# Mutating a minibinder against a Parasutterella transcriptional regulator

A lone tryptophan lies among the helices of this binding site, in the company of nonpolar side chains, glutamates and arginines. It belongs to a transcriptional regulator from Parasutterella, possibly represented here by just one domain, and the binder is a helical protein of 85 residues.

Target: MRNIKTKRYVKIAMKLKHYFEKHPEISQKHLAEQLGVTPEFVSMLVTGKRTGSIEKCILIEELTNGEVTVEDLRPQNSWNKMRNNLLRRMINQ

Starting binder: MKALKAVRALREVVEEEGLPPSDVLVVLHLIKRQLAKNGALSEEDARLFELAESIVRRHIREGRPSGLDAVDEVIEKLEEIEAAQ

In silico complex, binder last:
């Protein structure tokens, strides 16, 4: 990955786009209905033009059985570090 | 009670960084998911994480800005449950 900023948006689009390609029986309209949003909103998620709310991203992860994760939809460099730090603190209690 | 341990640990970060409830929700989700992946999430633990998440979601729906307030409510509820056992 030689251009991280540009690839970040492409990576988000690829995961959800790949999900629909892998599951042709599932339409963007159907996912939009399950999320309570417009089909246009899902199209923007697929193309990387928008990010969803945290709650929508978690719901997408659940609806896709983990194939598209919260991290795929809202990449933040610190999520994994914070998770790991907190797991360590739990063990040390 | 792993949910209580997680929220207590999270409280420290939330207070230090002033995190909103939406960040609290993400981190709780990620911890729960990792514990499940590791085979370390009992059904009771899963229900308690879901309860914690439901409380945080209410703060989000109500537009409350403070993740610390959400975490403190979760801790109070989970401590009540622990004491009743």
């Amino acid at each position: 990955m030689r251009n991280i900023k540009t690839k970040r948006y492409v990576k988000i689009a690829m995961k959800l786009k790949h999900y629909f390609e892998k599951h042709p029986e599932i339409s963007q309209k159907h996912l939009a209905e399950q999320l309570g949003v417009t089909p246009e909103f899902v199209s923007m998620l697929v193309t990387g033009k928008r990010t969803g709310s945290i709650e929508k991203c978690i719901l997408i992860e659940e609806l896709t059985n983990g194939e598209v994760t919260v991290e795929d939809l809202r990449p933040q460099n610190s999520w994994n570090k914070m998770r790991n730090n907190l797991l360590r603190r739990m063990i040390n209690q | 009670m792993k949910a209580l341990k997680a929220v207590r640990a999270l409280r420290e970060v939330v207070e230090e960084e002033g995190l909103p409830p939406s960040d609290v929700l993400v981190v709780l989700h990620l911890i729960k998911r990792q514990l499940a992946k590791n085979g370390a999430l009992s059904e009771e633990d899963a229900r308690l994480f879901e309860l914690a998440e439901s409380i945080v979601r209410r703060h989000i729906r109500e537009g409350r800005p403070s993740g610390l307030d959400a975490v403190d409510e979760v801790i109070e509820k989970l401590e009540e449950i622990e004491a009743a056992q």

Every structure and binding outcome below is computed, and none comes from experiment. Each round mutates the binder and compares the result with the baseline, the best design up to that point.

## Round 1: L35F

Binder L35, in helix 2, rests against target L87. The model suggests that L35F leaves affinity about where it was, so leucine stays. The phenylalanine reaches target M90 as well as L87, but contacts with target W79, R89 and Q93 are lost elsewhere, perhaps cancelling the gain.

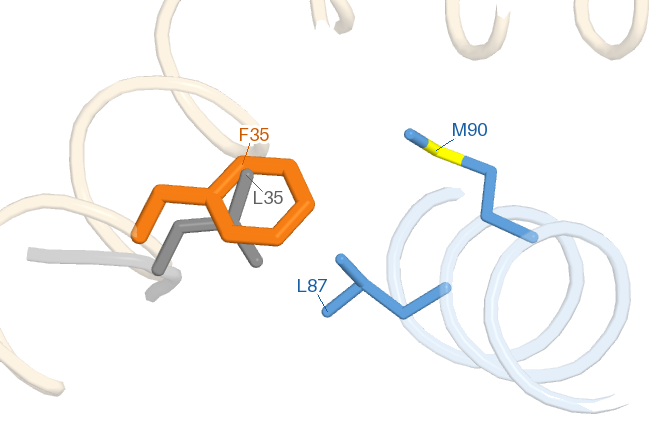
L35F beside target L87 and M90, with the old side chain gray, the new one orange and target residues blue. Throughout, dashed lines are the polar contacts of just the one model drawn; the discussion ignores those that don't recur across predictions.

## Round 2: A6Y+I31T+Q34H

Binder A6, in helix 1, touches target M90; in helix 2, I31 meets target L86, and Q34 meets target R83 and L87. Once A6Y+I31T+Q34H is in the sequence, predicted affinity is higher, and this becomes the baseline.

Y6 keeps M90, H34 keeps L87, and the smaller T31 only grazes the target. Binder A9 shifts from target R89 to L86 and M90. Helix 1 may be seated better, but no single mutation can take the credit.

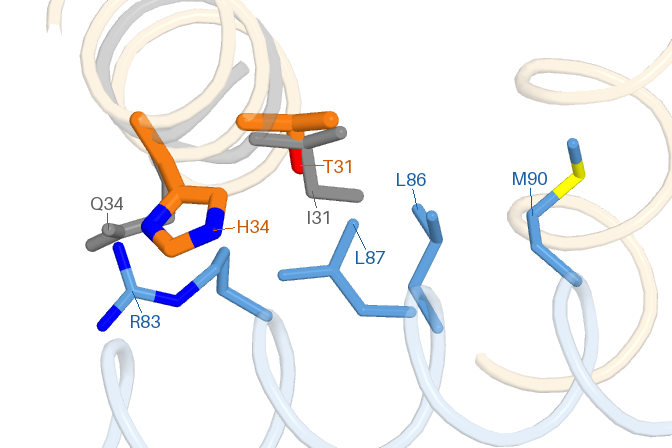
I31T and Q34H with target R83, L86, L87 and M90.

## Round 3: R57K

Binder R57, in helix 3, forms a salt bridge with target E55. If we introduce R57K, we see essentially steady predicted binding, and the baseline stands. Lysine still lies against E55 but loses the bridge, which suggests that this pairing contributes little here.

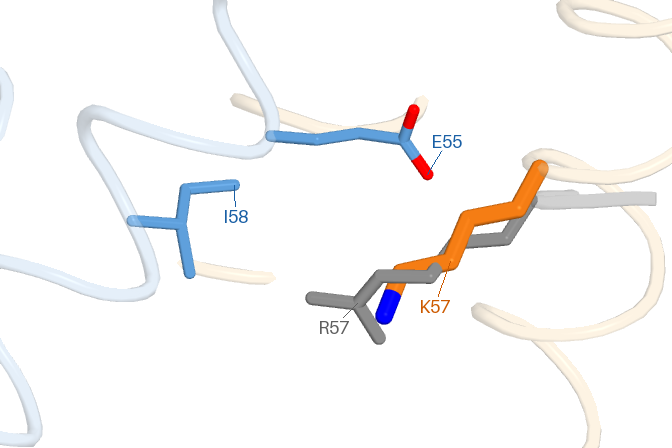
R57K near target E55 and I58.

## Round 4: K5V+V13Q+R33Y

In helix 1, binder K5 touches target M90, and V13 sits against target M82, N85 and L86. Binder R33, in helix 2, bridges to target E61 and E71. The model suggests that K5V+V13Q+R33Y leaves affinity far lower, and the mutations are dropped.

No reliable complex emerges, so there are no new contacts to read. Glutamine brings a polar group to a largely nonpolar patch, and tyrosine cannot balance the glutamates' charge; either could be responsible.

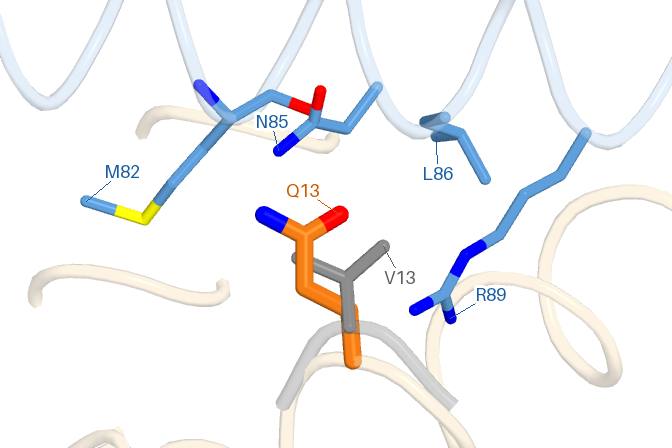
V13Q with target M82, N85, L86 and R89.

## Round 5: S22M+R33Y+I60M

Binder S22 (helix 2) and I60 (helix 3) only brush target I54 and E55, respectively, while R33 holds its salt bridges. With S22M+R33Y+I60M in the sequence, affinity is expected to be much lower, and the baseline is kept. Again the binder finds no dependable placement. Suspicion falls on R33Y, shared with round 4, although neither round isolates it.

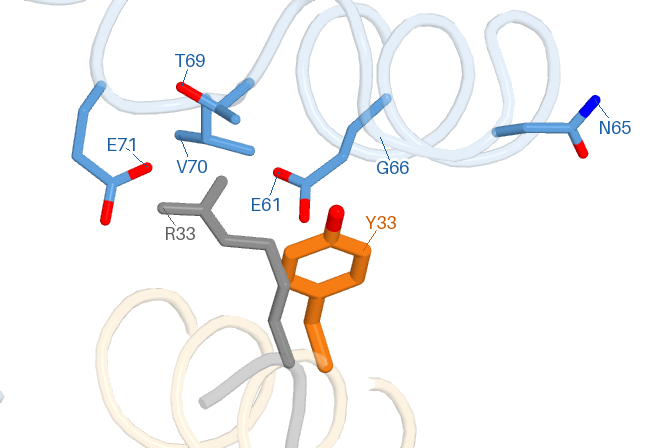
R33Y with target E61, N65, G66, T69, V70 and E71.

## Round 6: A9I+L25K+L30A

Binder A9 fits against target L86 and M90. In helix 2, L25 covers target I58, and L30 lies on target W79, N80 and R83. Introducing A9I+L25K+L30A gives far looser predicted binding, so the set is discarded.

The model cannot place this binder with confidence. Crowding at position 9, a charge against isoleucine and a cavity beside the tryptophan are all plausible causes.

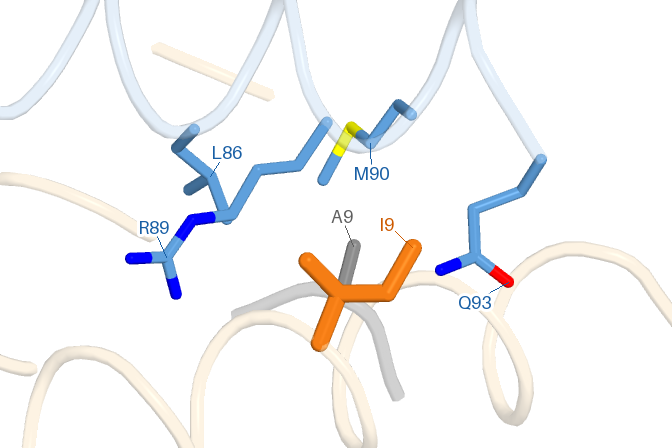
A9I with target L86, R89, M90 and Q93.

## Round 7: Y6L+L19V+D23I

Binder Y6 touches target M90, the loop residue L19 touches target M82, and D23 in helix 2 hydrogen-bonds to target W79. The model suggests that Y6L+L19V+D23I leaves affinity roughly unchanged, and the baseline remains.

L6 keeps M90, V19 loses its contact, and I23 lies against W79 and M82. This new nonpolar packing may offset the lost hydrogen bond and some lost helix 1 contacts.

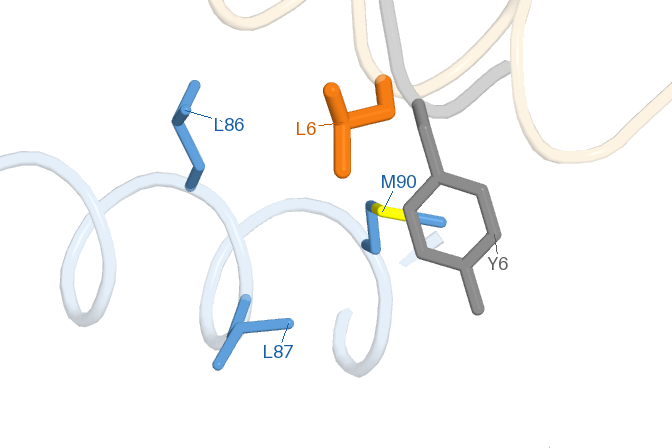
Y6L with target L86, L87 and M90.

## Round 8: V26F+H29W+L30V

Along helix 2, binder V26 touches target I54 and W79, H29 lies on target I58 and hydrogen-bonds to target E61, and L30 covers target W79, N80 and R83. Once V26F+H29W+L30V is in place, computed affinity is lower, and the set is rejected.

Both new aromatic rings reach target V70, and W29 also meets target E62. However, the hydrogen bond disappears, and V30 merely grazes target E71. Extra bulk apparently does not replace what histidine and leucine supplied.

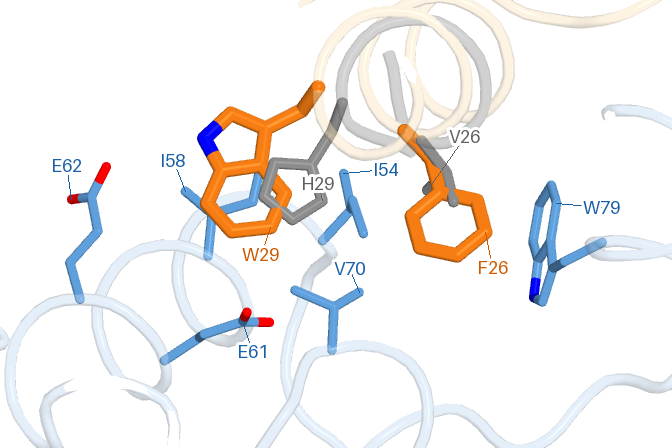
H29W and V26F with target I54, I58, E61, E62, V70 and W79.

## Round 9: E12Y+R33E+R57K

Each of these binder residues makes salt bridges: E12 in helix 1 to target R89, R33 to target E61 and E71, and R57 to target E55. If we introduce E12Y+R33E+R57K, modelled binding is far looser, and the baseline holds.

No trustworthy complex forms. R57K alone was neutral, which points toward the other mutations. R33E would put a negative charge between glutamates, though E12Y may also contribute.

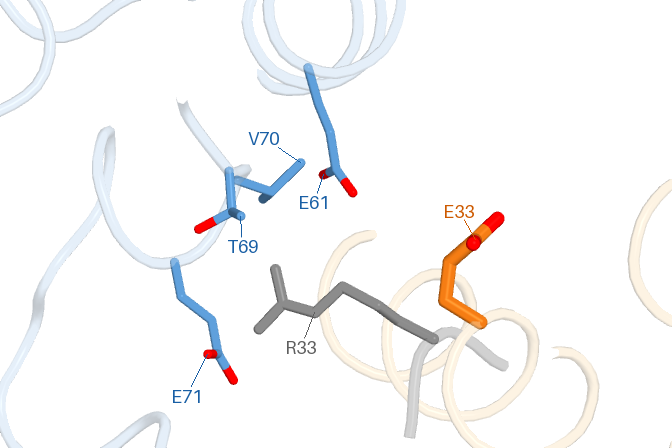
R33E with target E61, T69, V70 and E71.

## Round 10: Y6A+V13M+P21A

Binder Y6 touches target M90, V13 touches target M82, N85 and L86, and P21 in helix 2 has no lasting target contact. The model suggests that Y6A+V13M+P21A leaves affinity higher than before, making this the new baseline.

The restored A6 still touches M90, so tyrosine seems dispensable. M13 keeps valine's partners and extends to target R89, while binder V27 and T31 settle against L86. Methionine's flexible reach may suit this patch, and A21, though not in contact, may favor the helix; their effects cannot be separated.

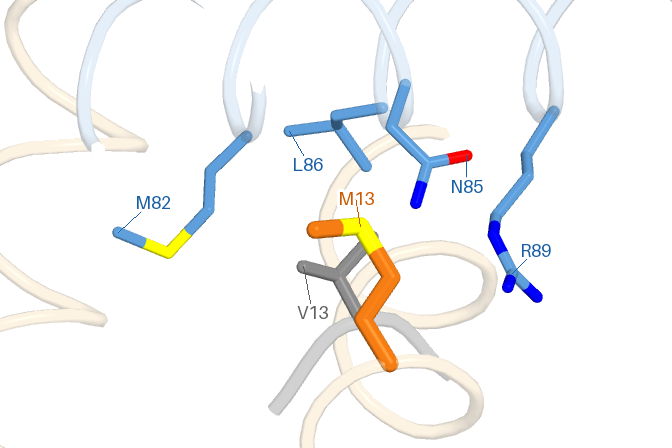
V13M with target M82, N85, L86 and R89.

## Round 11: A6L+V26I+L30E

Binder A6 meets target M90, V26 meets target W79, and L30 lies on W79 and target R83. Once A6L+V26I+L30E is in the sequence, predicted affinity falls sharply, and the mutations are abandoned.

L6 adds target L86, and I26 adds target I54 and V70. But E30 gives up leucine's packing and sits near the like-charged target E61, while binder R33 loses its bridge to target E71. Repulsion is a likely culprit, in keeping with the poor showing of every design that replaces L30.

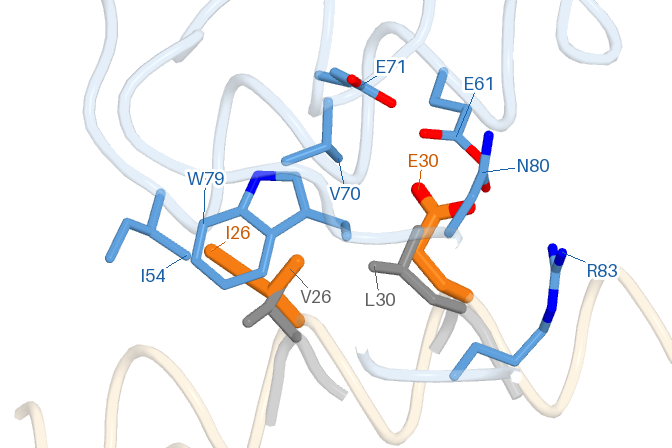
L30E and V26I with target I54, E61, V70, E71, W79, N80 and R83.

## Round 12: R33K

Binder R33 pairs with target E61 and E71, close to the positive target R83. If we introduce R33K, we see looser predicted binding, so arginine stays.

Lysine keeps both bridges and avoids R83, so the contacts do not explain the decline. Arginine's broad guanidinium group may engage the glutamates with better geometry.

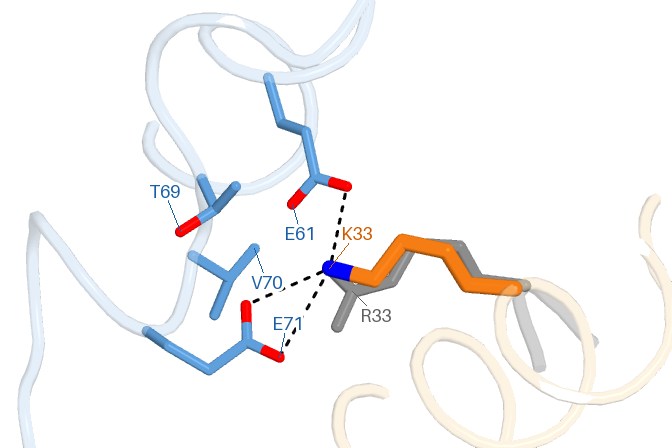
R33K with target E61, T69, V70 and E71.

## Round 13: R57K

In the present baseline, binder R57 touches target E55 without a salt bridge. The model suggests that R57K now leaves affinity higher, and it is carried forward.

K57 still touches E55, but binder R61, also in helix 3, now bridges to that glutamate, and binder D23 packs against target W79. Lysine may leave room for R61. Since the same mutation was neutral in round 3, its value appears to depend on the surrounding sequence.

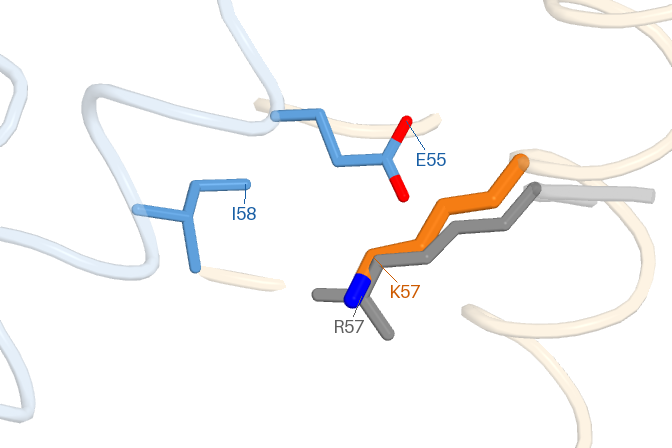
R57K beside target E55 and I58.

## Round 14: E12Q+V27L+A40E

Binder E12 bridges to target R89, V27 in helix 2 touches target M82 and L86, and the loop residue A40 makes no steady contact. With E12Q+V27L+A40E in place, expected affinity is about the same, and the baseline is retained.

Q12 hydrogen-bonds to R89, apparently an adequate substitute. L27 keeps M82 while binder L10 takes up L86, and E40 stays off the interface.

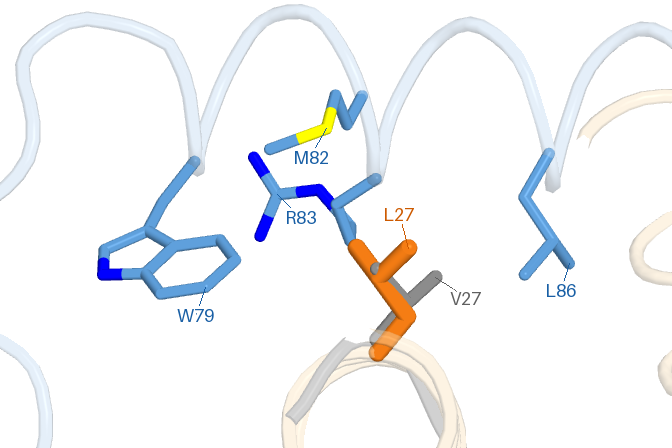
V27L with target W79, M82, R83 and L86.

## Round 15: E12R+D23A+R61W

Binder E12 and R61 bridge to target R89 and E55, respectively, and D23 rests on target W79. Introducing E12R+D23A+R61W loosens predicted binding, so the set is not kept.

R12 faces the like charge of R89, A23 loses its contact, and W61 scarcely reaches E55. Any of these could account for the decline.

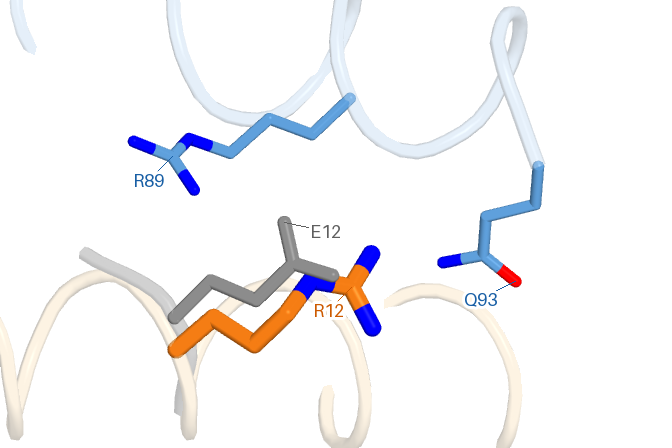
E12R with target R89 and Q93.

## Round 16: R8K+L25E+K57G

Binder R8, in helix 1, brushes target Q93, L25 covers target I54 and I58, and K57 touches target E55. The model suggests that R8K+L25E+K57G leaves affinity far lower, and the baseline is unchanged.

K8 behaves much like arginine. E25 gains a salt bridge to target R74 but leaves I58, binder V26 loses I54, and G57 loses contact. The bridge probably cannot repay the lost nonpolar packing, and glycine may also weaken helix 3.

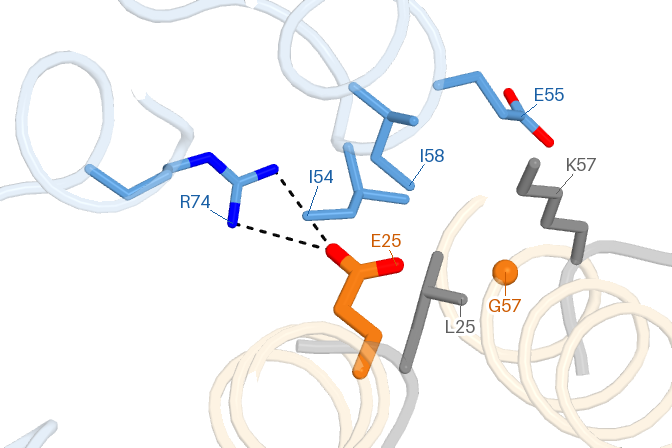
L25E and K57G with target I54, E55, I58 and R74.

## The final design

The best design is that of round 13, which differs from the start by V13M+P21A+I31T+Q34H+R57K. It has a confidently modelled interface and is predicted to bind far better than the starting binder.

Final binder: MKALKAVRALREMVEEEGLPASDVLVVLHLTKRHLAKNGALSEEDARLFELAESIVKRHIREGRPSGLDAVDEVIEKLEEIEAAQ

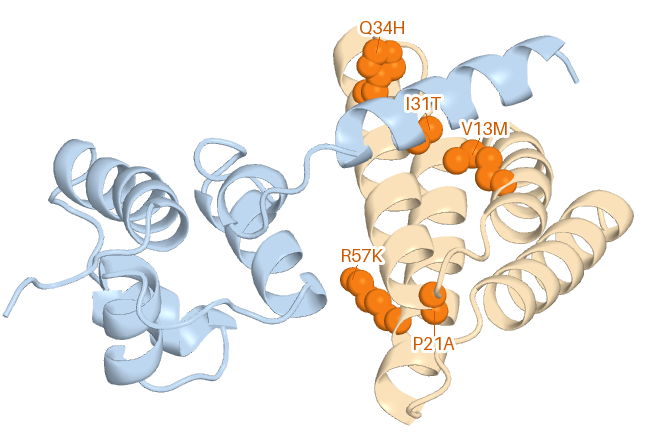
The final complex, with the target pale blue, the binder pale orange and side chains that differ from the start as orange spheres.

## What the target wants

The predictions favor an interface centered on binder helix 2: leucine at 25 against target I54 and I58, valine at 26 and leucine at 30 against target W79, and histidine at 29 hydrogen-bonding to target E61. Arginine at 33, facing target E61 and E71, has the most direct support, since even lysine does worse.

In helix 1, they favor a small residue at 9, methionine at 13 against target M82 and L86, and glutamate or glutamine at 12 opposite target R89. Positions 6 and 35 accept varied nonpolar or aromatic side chains. In helix 3, lysine at 57 with arginine at 61 suits target E55.

They disfavor charges at binder positions 25 and 30, a shorter side chain at 30, a positive charge at 12 and any tested replacement of R33. Most of these warnings come from combined mutations, so blame on any one position remains an inference.